Designing a minibinder against a Novosphingobium surface-adhesin E family protein

The target is a surface-adhesin E family protein from Novosphingobium sp., possibly just one domain of it. Its site consists of strands, neighbouring loops and a short stretch of helix.

Target sequence: MRIIKILAAAAVLQLCLAQPALADEPNWVRVTNSDNGESEHWIDSTSLKRKGDLVSYRERAEINDSDTDWASVIAFSQINCKTSMVHPVQLNITYTNGKSETVDNPDPEDWNAIEPDSVGSDIRDYVCKS

The starting design, an 85-residue helical minibinder: MSEEEEREIIREFILEIAKEAIDYVKELVSENGFDDEEKKRVKKAIEQIIAAARLAKSSSDEEVAEFISEYIKLLLLLLFYFSFS

Computed backbone of the complex, before any changes:
């Protein structure tokens, strides 16, 4: 009986500790749209990780453009909030035919300037506040 | 230096040139203030290049196919960049 109560308490404790892992569910916040309305841009607010000037985050673009075979992309990206530079680390592309593809960026030096008044600047403003 | 080492050096050199050409395209579009329609035409051209590269990959030996795969990755990252400009 005492061993059963200990095992039950351990199982409950393990489930309680496991609940934070289940909270890995993304919280998609719509940040902006492209100027022509052909893409919607979302940030997973639970994915934000800050290390000094660097913010790492997961983003999602939903694409409604008949001239491309991209339907959506989920990316893991980094922004340097001091220099206003962005680095895509990994892309998960979903095509209009339902197939998907993962691209790992092979170049750790692939940092791009964020254009003013752009989707990128709206994302920067969201992830760099605080 | 072995022949294998020499080929790897040449492969890395060609990929570095491709990366610099991609960076030049990004700067050209940004500095010339391409509007949304001009950027869309650039993106469409890049997608056509990717489609051609995929066909070439499917008919290539393993070493050439691997090189084409690395090139396709760089082009996919370029398309992603233009989604945010």
């Amino acid at each position: 009986m005492r061993i059963i109560k200990i095992l039950a308490a351990a199982a409950v404790l393990q489930l309680c500790l496991a609940q934070p892992a289940l909270a890995d569910e993304p919280n998609w916040v719509r940040v902006t749209n492209s100027d022509n309305g052909e893409s919607e841009h979302w940030i997973d607010s639970t994915s934000l990780k800050r290390k000094g000037d660097l913010v790492s985050y997961r983003e999602r673009a939903e694409i409604n453009d008949s001239d491309t075979d991209w339907a959506s992309v989920i990316a893991f990206s980094q922004i340097n909030c001091k220099t206003s530079m962005v680095h895509p680390v990994q892309l998960n592309i979903t095509y209009t035919n339902g197939k998907s593809e993962t691209v790992d960026n092979p170049d750790p030096e692939d940092w791009n300037a964020i254009e003013p008044d752009s989707v990128g600047s709206d994302i920067r403003d969201y992830v760099c506040k605080s | 230096m072995s022949e294998e080492e020499e080929r790897e050096i040449i492969r890395e050199f060609i990929l570095e040139i491709a990366k610099e050409a991609i960076d030049y395209v990004k700067e050209l579009v940004s500095e010339n203030g391409f509007d949304d329609e001009e950027k869309k035409r650039v993106k469409k051209a890049i997608e056509q290049i990717i489609a051609a590269a995929r066909l070439a990959k499917s008919s290539s030996d393993e070493e050439v196919a691997e090189f084409i795969s690395e090139y396709i990755k760089l082009l996919l990252l370029l398309l992603f960049y233009f989604s945010f400009s």

All structures and outcomes here are computed from a structural model and have not been measured. Each mutant is made from, and compared with, the best design so far, called the parent.

1. Q: If you tried R54->F in the binder, what outcome for binding would you anticipate? A: A large predicted decline. On helix 2, R54 hydrogen-bonds to target Y95 and forms a salt bridge with target E101. Phenylalanine can do neither and only grazes E101, which probably explains the loss.

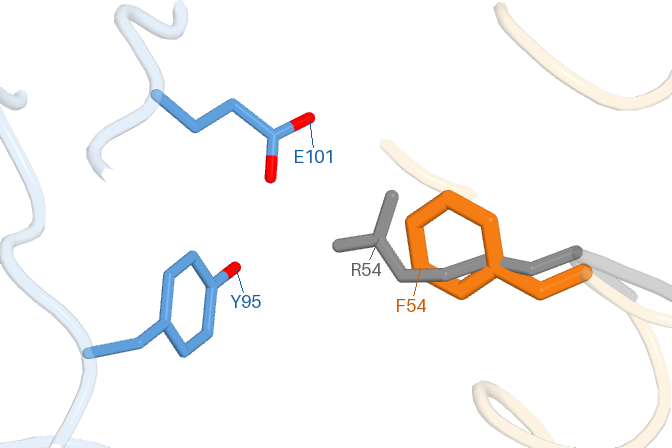
R54->F beside target Y95 and E101, with the old side chain gray, the new one orange and target residues blue. Only one of the repeated predictions is pictured each time, with dashes for its possible hydrogen bonds; the text follows the consensus of the predictions, so the two can differ.

2. Q: Does L76->T reduce the binder's predicted affinity for the target? A: Yes, it reduces it. L76, on helix 3, rests against target W70, I93 and V103, while the smaller, more polar threonine reaches only W70 and seems to underfill this hydrophobic patch. Binder R54 also loses its hydrogen bond, and binder L77 its contact with V103.

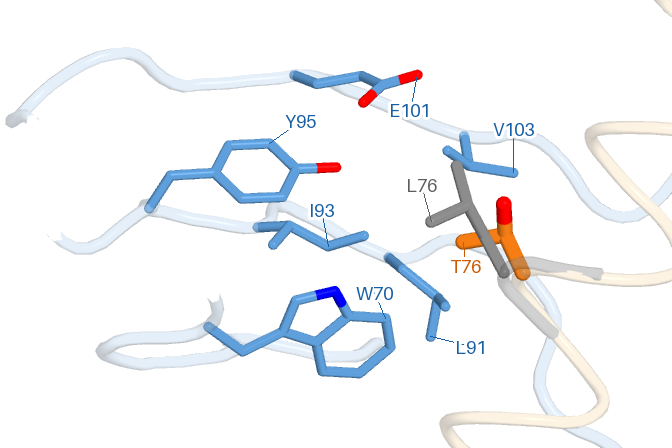
L76->T with target W70, I93 and V103.

3. Q: How would binding to the target shift if the binder took on F80->M? A: It is predicted to weaken. F80, on helix 3, lies against target W70, V73, A75, P88 and L91. Methionine keeps just P88 and L91, and binder F84 changes partners. A flexible chain apparently covers this surface less well than a ring.

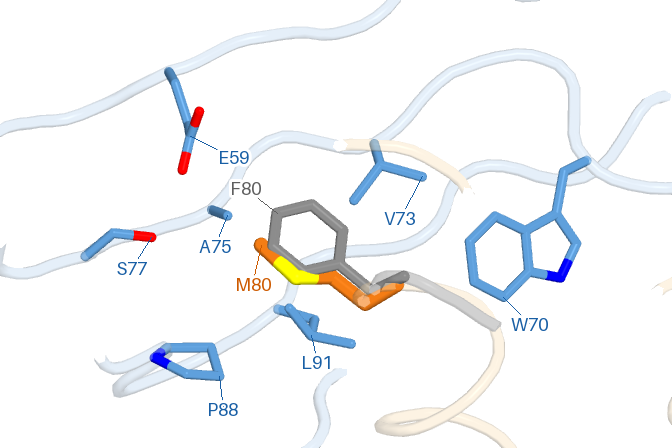
F80->M with target W70, V73, A75, P88 and L91.

4. Q: What would you anticipate for binding from L76->Y? A: A steep predicted decline. Tyrosine keeps leucine's partners and adds hydrogen bonds to target Y95 and E101, but binder L77 loses target V103 and binder F80 loses target W70. The bulky ring may disturb its neighbours' fit, so added contacts need not help.

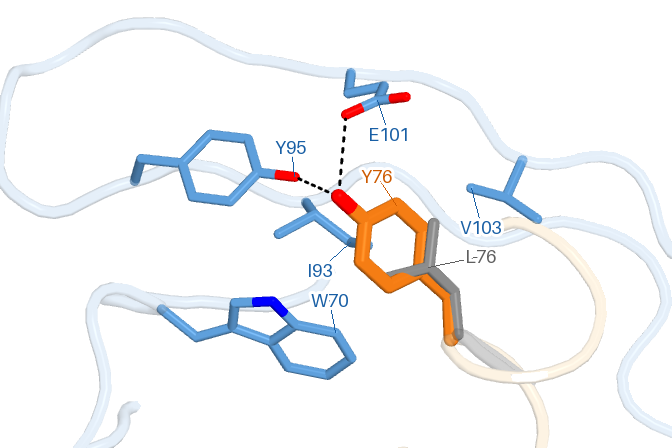
L76->Y with target W70, I93, Y95, E101 and V103.

5. Q: Does L77->F lower the predicted affinity? A: No, it raises it. On helix 3, L77 touches target P88, L91, V103 and N105. Phenylalanine keeps these and adds V89, Q90, D104 and P106, while binder K73 also reaches P106. The broad ring probably fills this space more completely. This mutant becomes the parent.

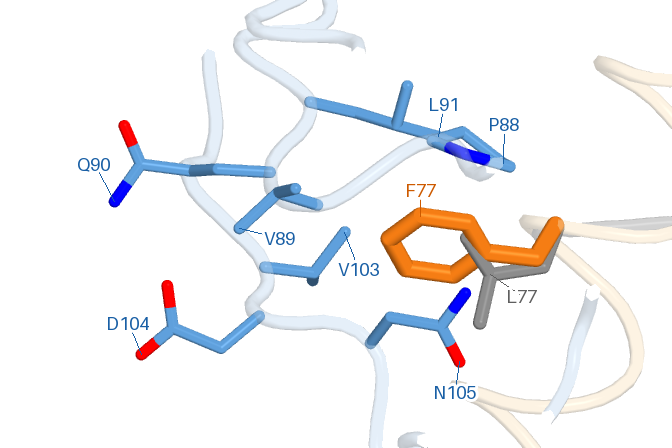
L77->F with target P88, V89, Q90, L91 and V103 to N105.

6. Q: How would binding shift with S30->V? A: It would probably not shift. On helix 1, serine's hydrogen bond to target E115 gives way to valine packing against that residue, suggesting the bond is dispensable. The parent keeps S30.

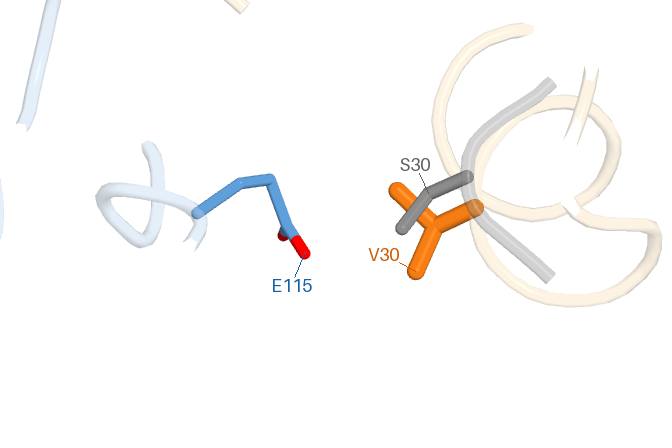
S30->V beside target E115.

7. Q: If you tried K44->V, what outcome would you anticipate? A: Essentially no predicted change. At this helix 2 position, lysine and valine alike only skim target D67, so there seems little to lose. The edit is not kept.

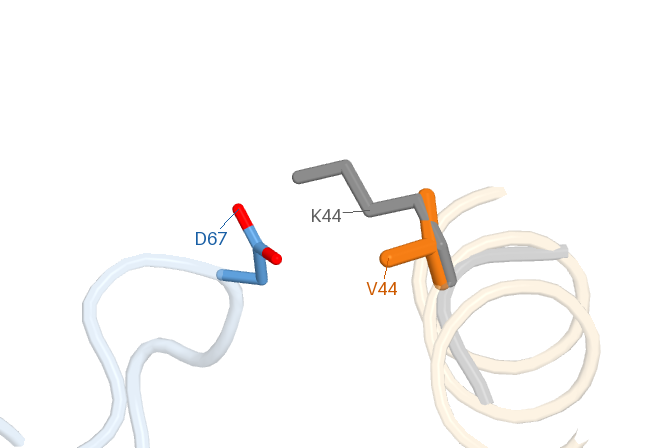
K44->V beside target D67.

8. Q: Does F80->E reduce the predicted affinity? A: Yes, greatly. The binder adopts a different pose, in which the glutamate hydrogen-bonds to target S39 and has none of the ring's contacts. Burying a charge on the hydrophobic surface around target W70 and L91 is probably too costly.

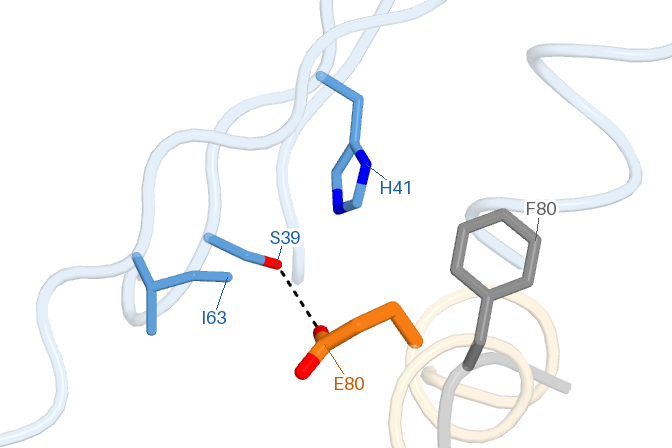
F80->E with target S39, H41 and I63, the old binder laid onto the new pose.

9. Q: How would binding respond to F80->Y? A: It would likely stay much the same. Tyrosine preserves all of phenylalanine's packing, which suggests that the ring is what matters. Its hydroxyl adds a hydrogen bond to target E59, while binder K40 loses its salt bridge to target D65. F80 stays.

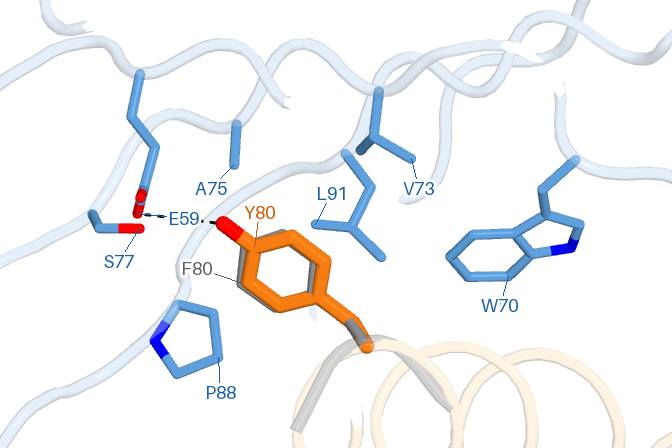
F80->Y with target E59, W70, V73, A75, P88 and L91.

10. Q: What outcome would you expect from E47->M? A: Essentially no predicted change. On helix 2, E47 packs against and hydrogen-bonds to target T68, close to the like-charged D69. Methionine keeps the packing, and shedding the charge may offset the lost bond. The parent is unchanged.

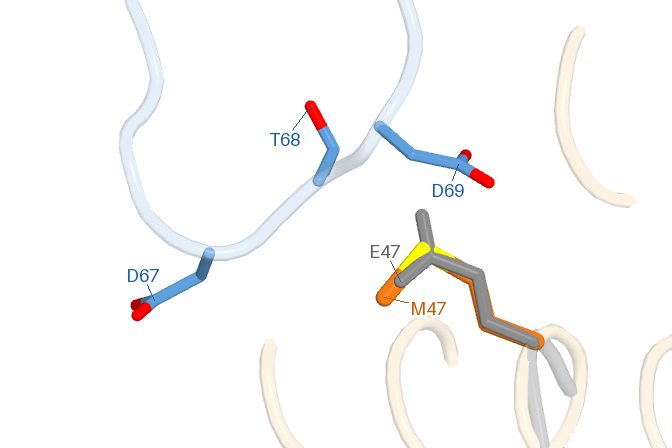
E47->M with target D67, T68 and D69.

11. Q: Does K73->G weaken predicted binding? A: No, it leaves it about as is. K73, on helix 3, leans on target V103 and P106, which glycine scarcely reaches. That packing appears to contribute little, and the edit is not adopted.

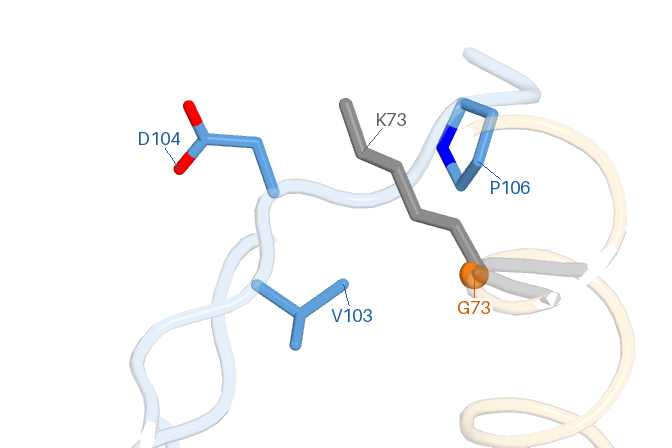
K73->G with target V103, D104 and P106.

12. Q: How would binding shift if the binder took on L79->I? A: It would probably hold steady. Both side chains pack against target W70 from helix 3, and their similar size and hydrophobicity likely make them interchangeable. L79 remains.

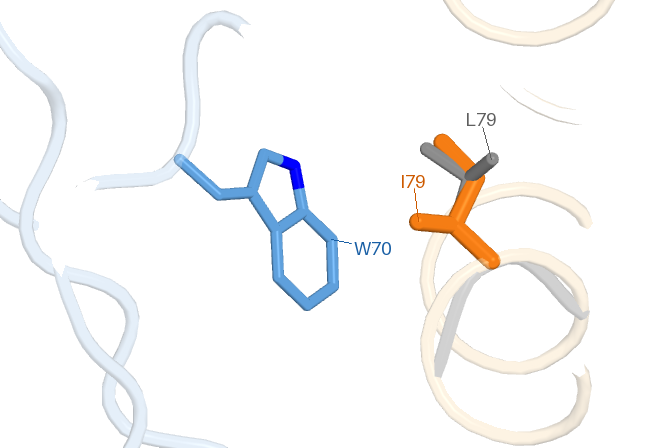
L79->I beside target W70.

13. Q: If you tried F77->T, what would you anticipate? A: A predicted decline. Of the ring's partners on the target, threonine retains only P88 and N105, probably leaving the space underfilled. Binder F84 also loses its backbone hydrogen bond to target G120.

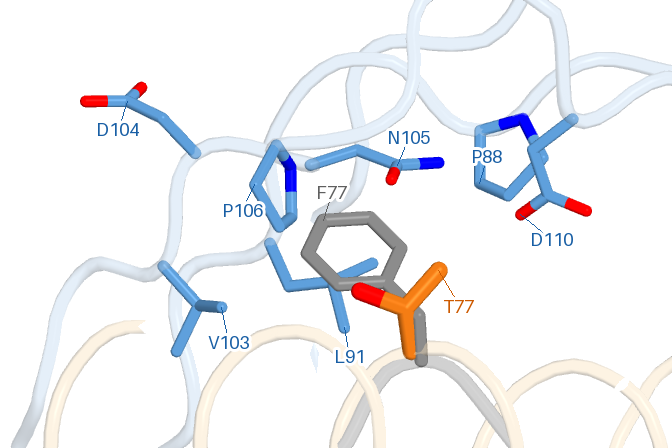
F77->T with target P88, L91, V103, N105 and P106.

14. Q: Does F77->Q reduce the predicted affinity? A: Yes, sharply. Glutamine touches only target L91 and N105. Its polar amide is probably a poor substitute for a hydrophobic ring, though the contacts do not explain why the drop exceeds threonine's.

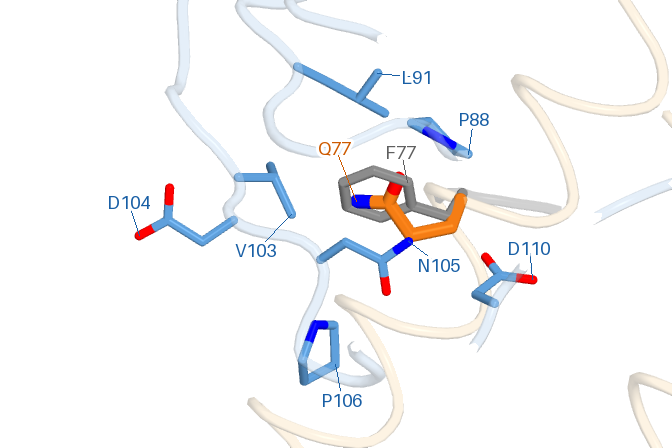
F77->Q with target P88, L91, V103, N105 and P106.

15. Q: How would binding shift with S83->K? A: It would probably not move. S83, on helix 3, just brushes target H41 and V119. Lysine hydrogen-bonds to target T68 and lies against W70, while binder K40 loses its salt bridge to target D65. With no clear net gain, S83 stays.

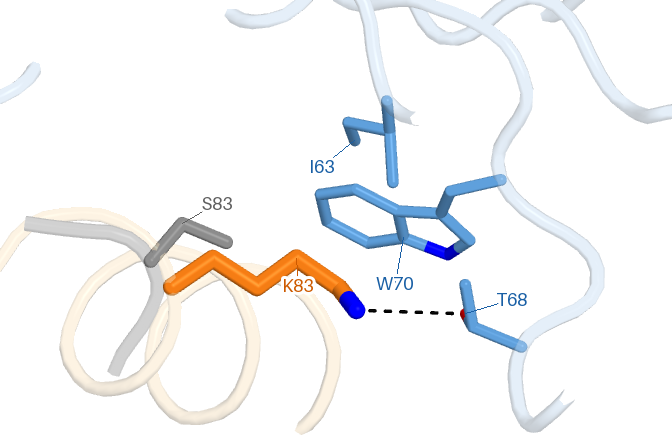
S83->K with target I63, T68 and W70.

16. Q: What would you anticipate from S30->Y? A: Essentially no predicted change. Like valine, tyrosine trades the hydrogen bond to target E115 for packing against it. This position seems tolerant of both small and large side chains, and the parent stands.

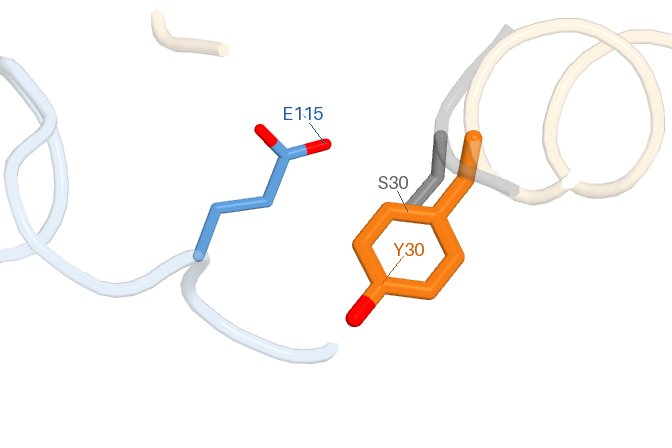
S30->Y beside target E115.

17. Q: Does F77->S lower the predicted affinity? A: Yes, it lowers it. Serine makes only glancing contact with target L91, N105 and D110. As with threonine and glutamine, the loss of the ring's broad packing is the likely cause.

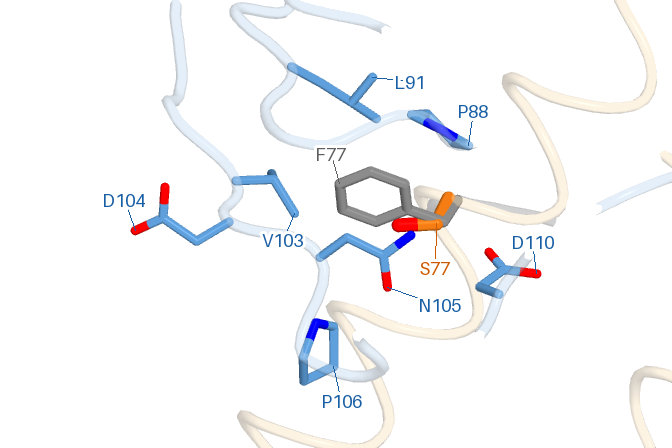
F77->S with target P88, L91, V103, N105 and D110.

18. Q: How would binding shift if the binder took on S85->A? A: It would likely be unaffected. S85, the binder's C-terminal residue, lies just past helix 3 and grazes target E115 and S118. Alanine grazes only S118, so the hydroxyl seems to add little. The edit is dropped.

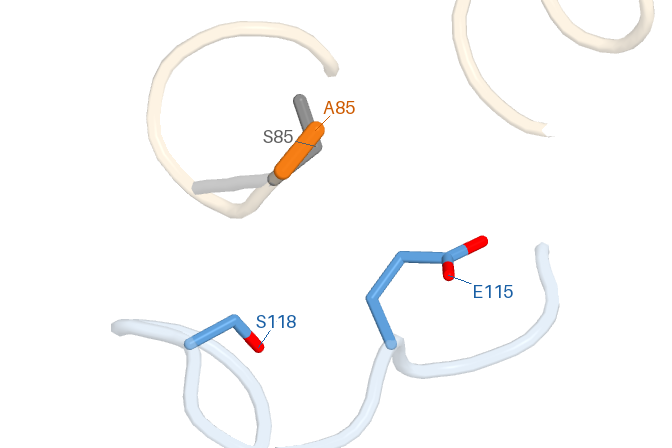
S85->A with target E115 and S118.

19. Q: If you tried S85->N, what outcome would you anticipate? A: A predicted improvement. Asparagine hydrogen-bonds to the backbone of target A113 and E115 and packs against E115. Its amide probably secures a loop that serine and alanine hardly engage. Nearby, binder F84 gains target V86 and N112 and gives up I123. This mutant becomes the parent.

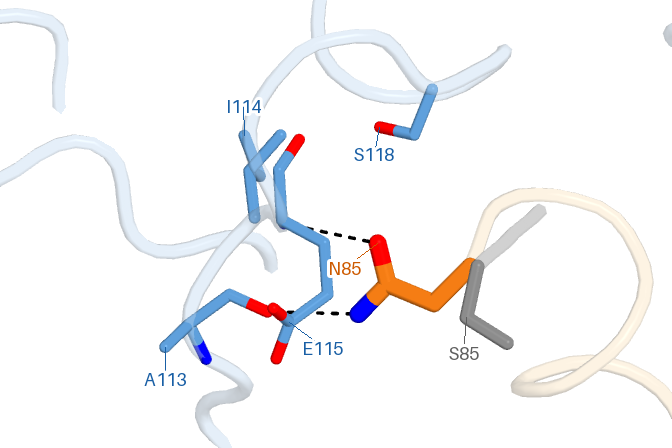
S85->N with target A113, I114, E115 and S118.

The best design overall carries L77->F/S85->N. It is predicted to bind better than the starting design, and its interface is modelled with confidence.

Final sequence: MSEEEEREIIREFILEIAKEAIDYVKELVSENGFDDEEKKRVKKAIEQIIAAARLAKSSSDEEVAEFISEYIKLLLFLLFYFSFN

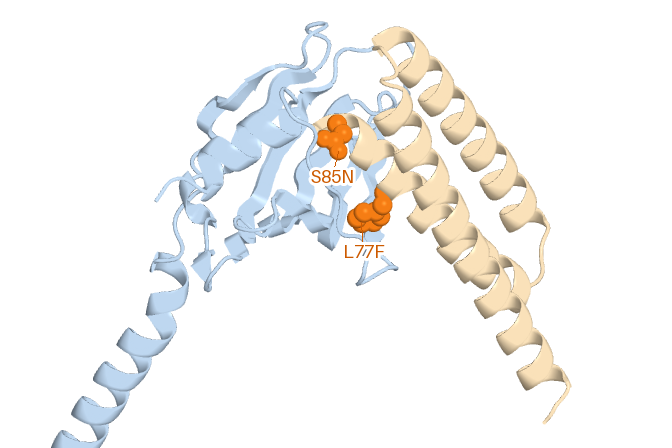
The final complex, with the target pale blue, the binder pale orange and the side chains that differ from the start as orange spheres.

The predictions favor a hydrophobic face on the binder's helix 3, with each side chain sized to its site. Position 77 does best with phenylalanine, spread between target P88 to L91 and V103 to P106. Position 80 wants an aromatic ring, phenylalanine or tyrosine, against target W70, V73, A75, P88 and L91. Position 76 prefers leucine to a smaller or bulkier residue against target W70, I93 and V103. Binder F84 also sits in the interface, by target G120, but is never varied.

Around this core, the predictions favor well-placed polar groups on the binder: arginine at 54 for target Y95 and E101, and asparagine at 85 for the backbone of target A113 and E115. Binder positions 30, 44, 47, 73, 79 and 83 tolerate the edits tried but gain nothing clear from them. The predictions argue against polar residues at binder position 77, methionine or especially glutamate at 80, threonine or especially tyrosine at 76, and trading R54's charge for a hydrophobic ring.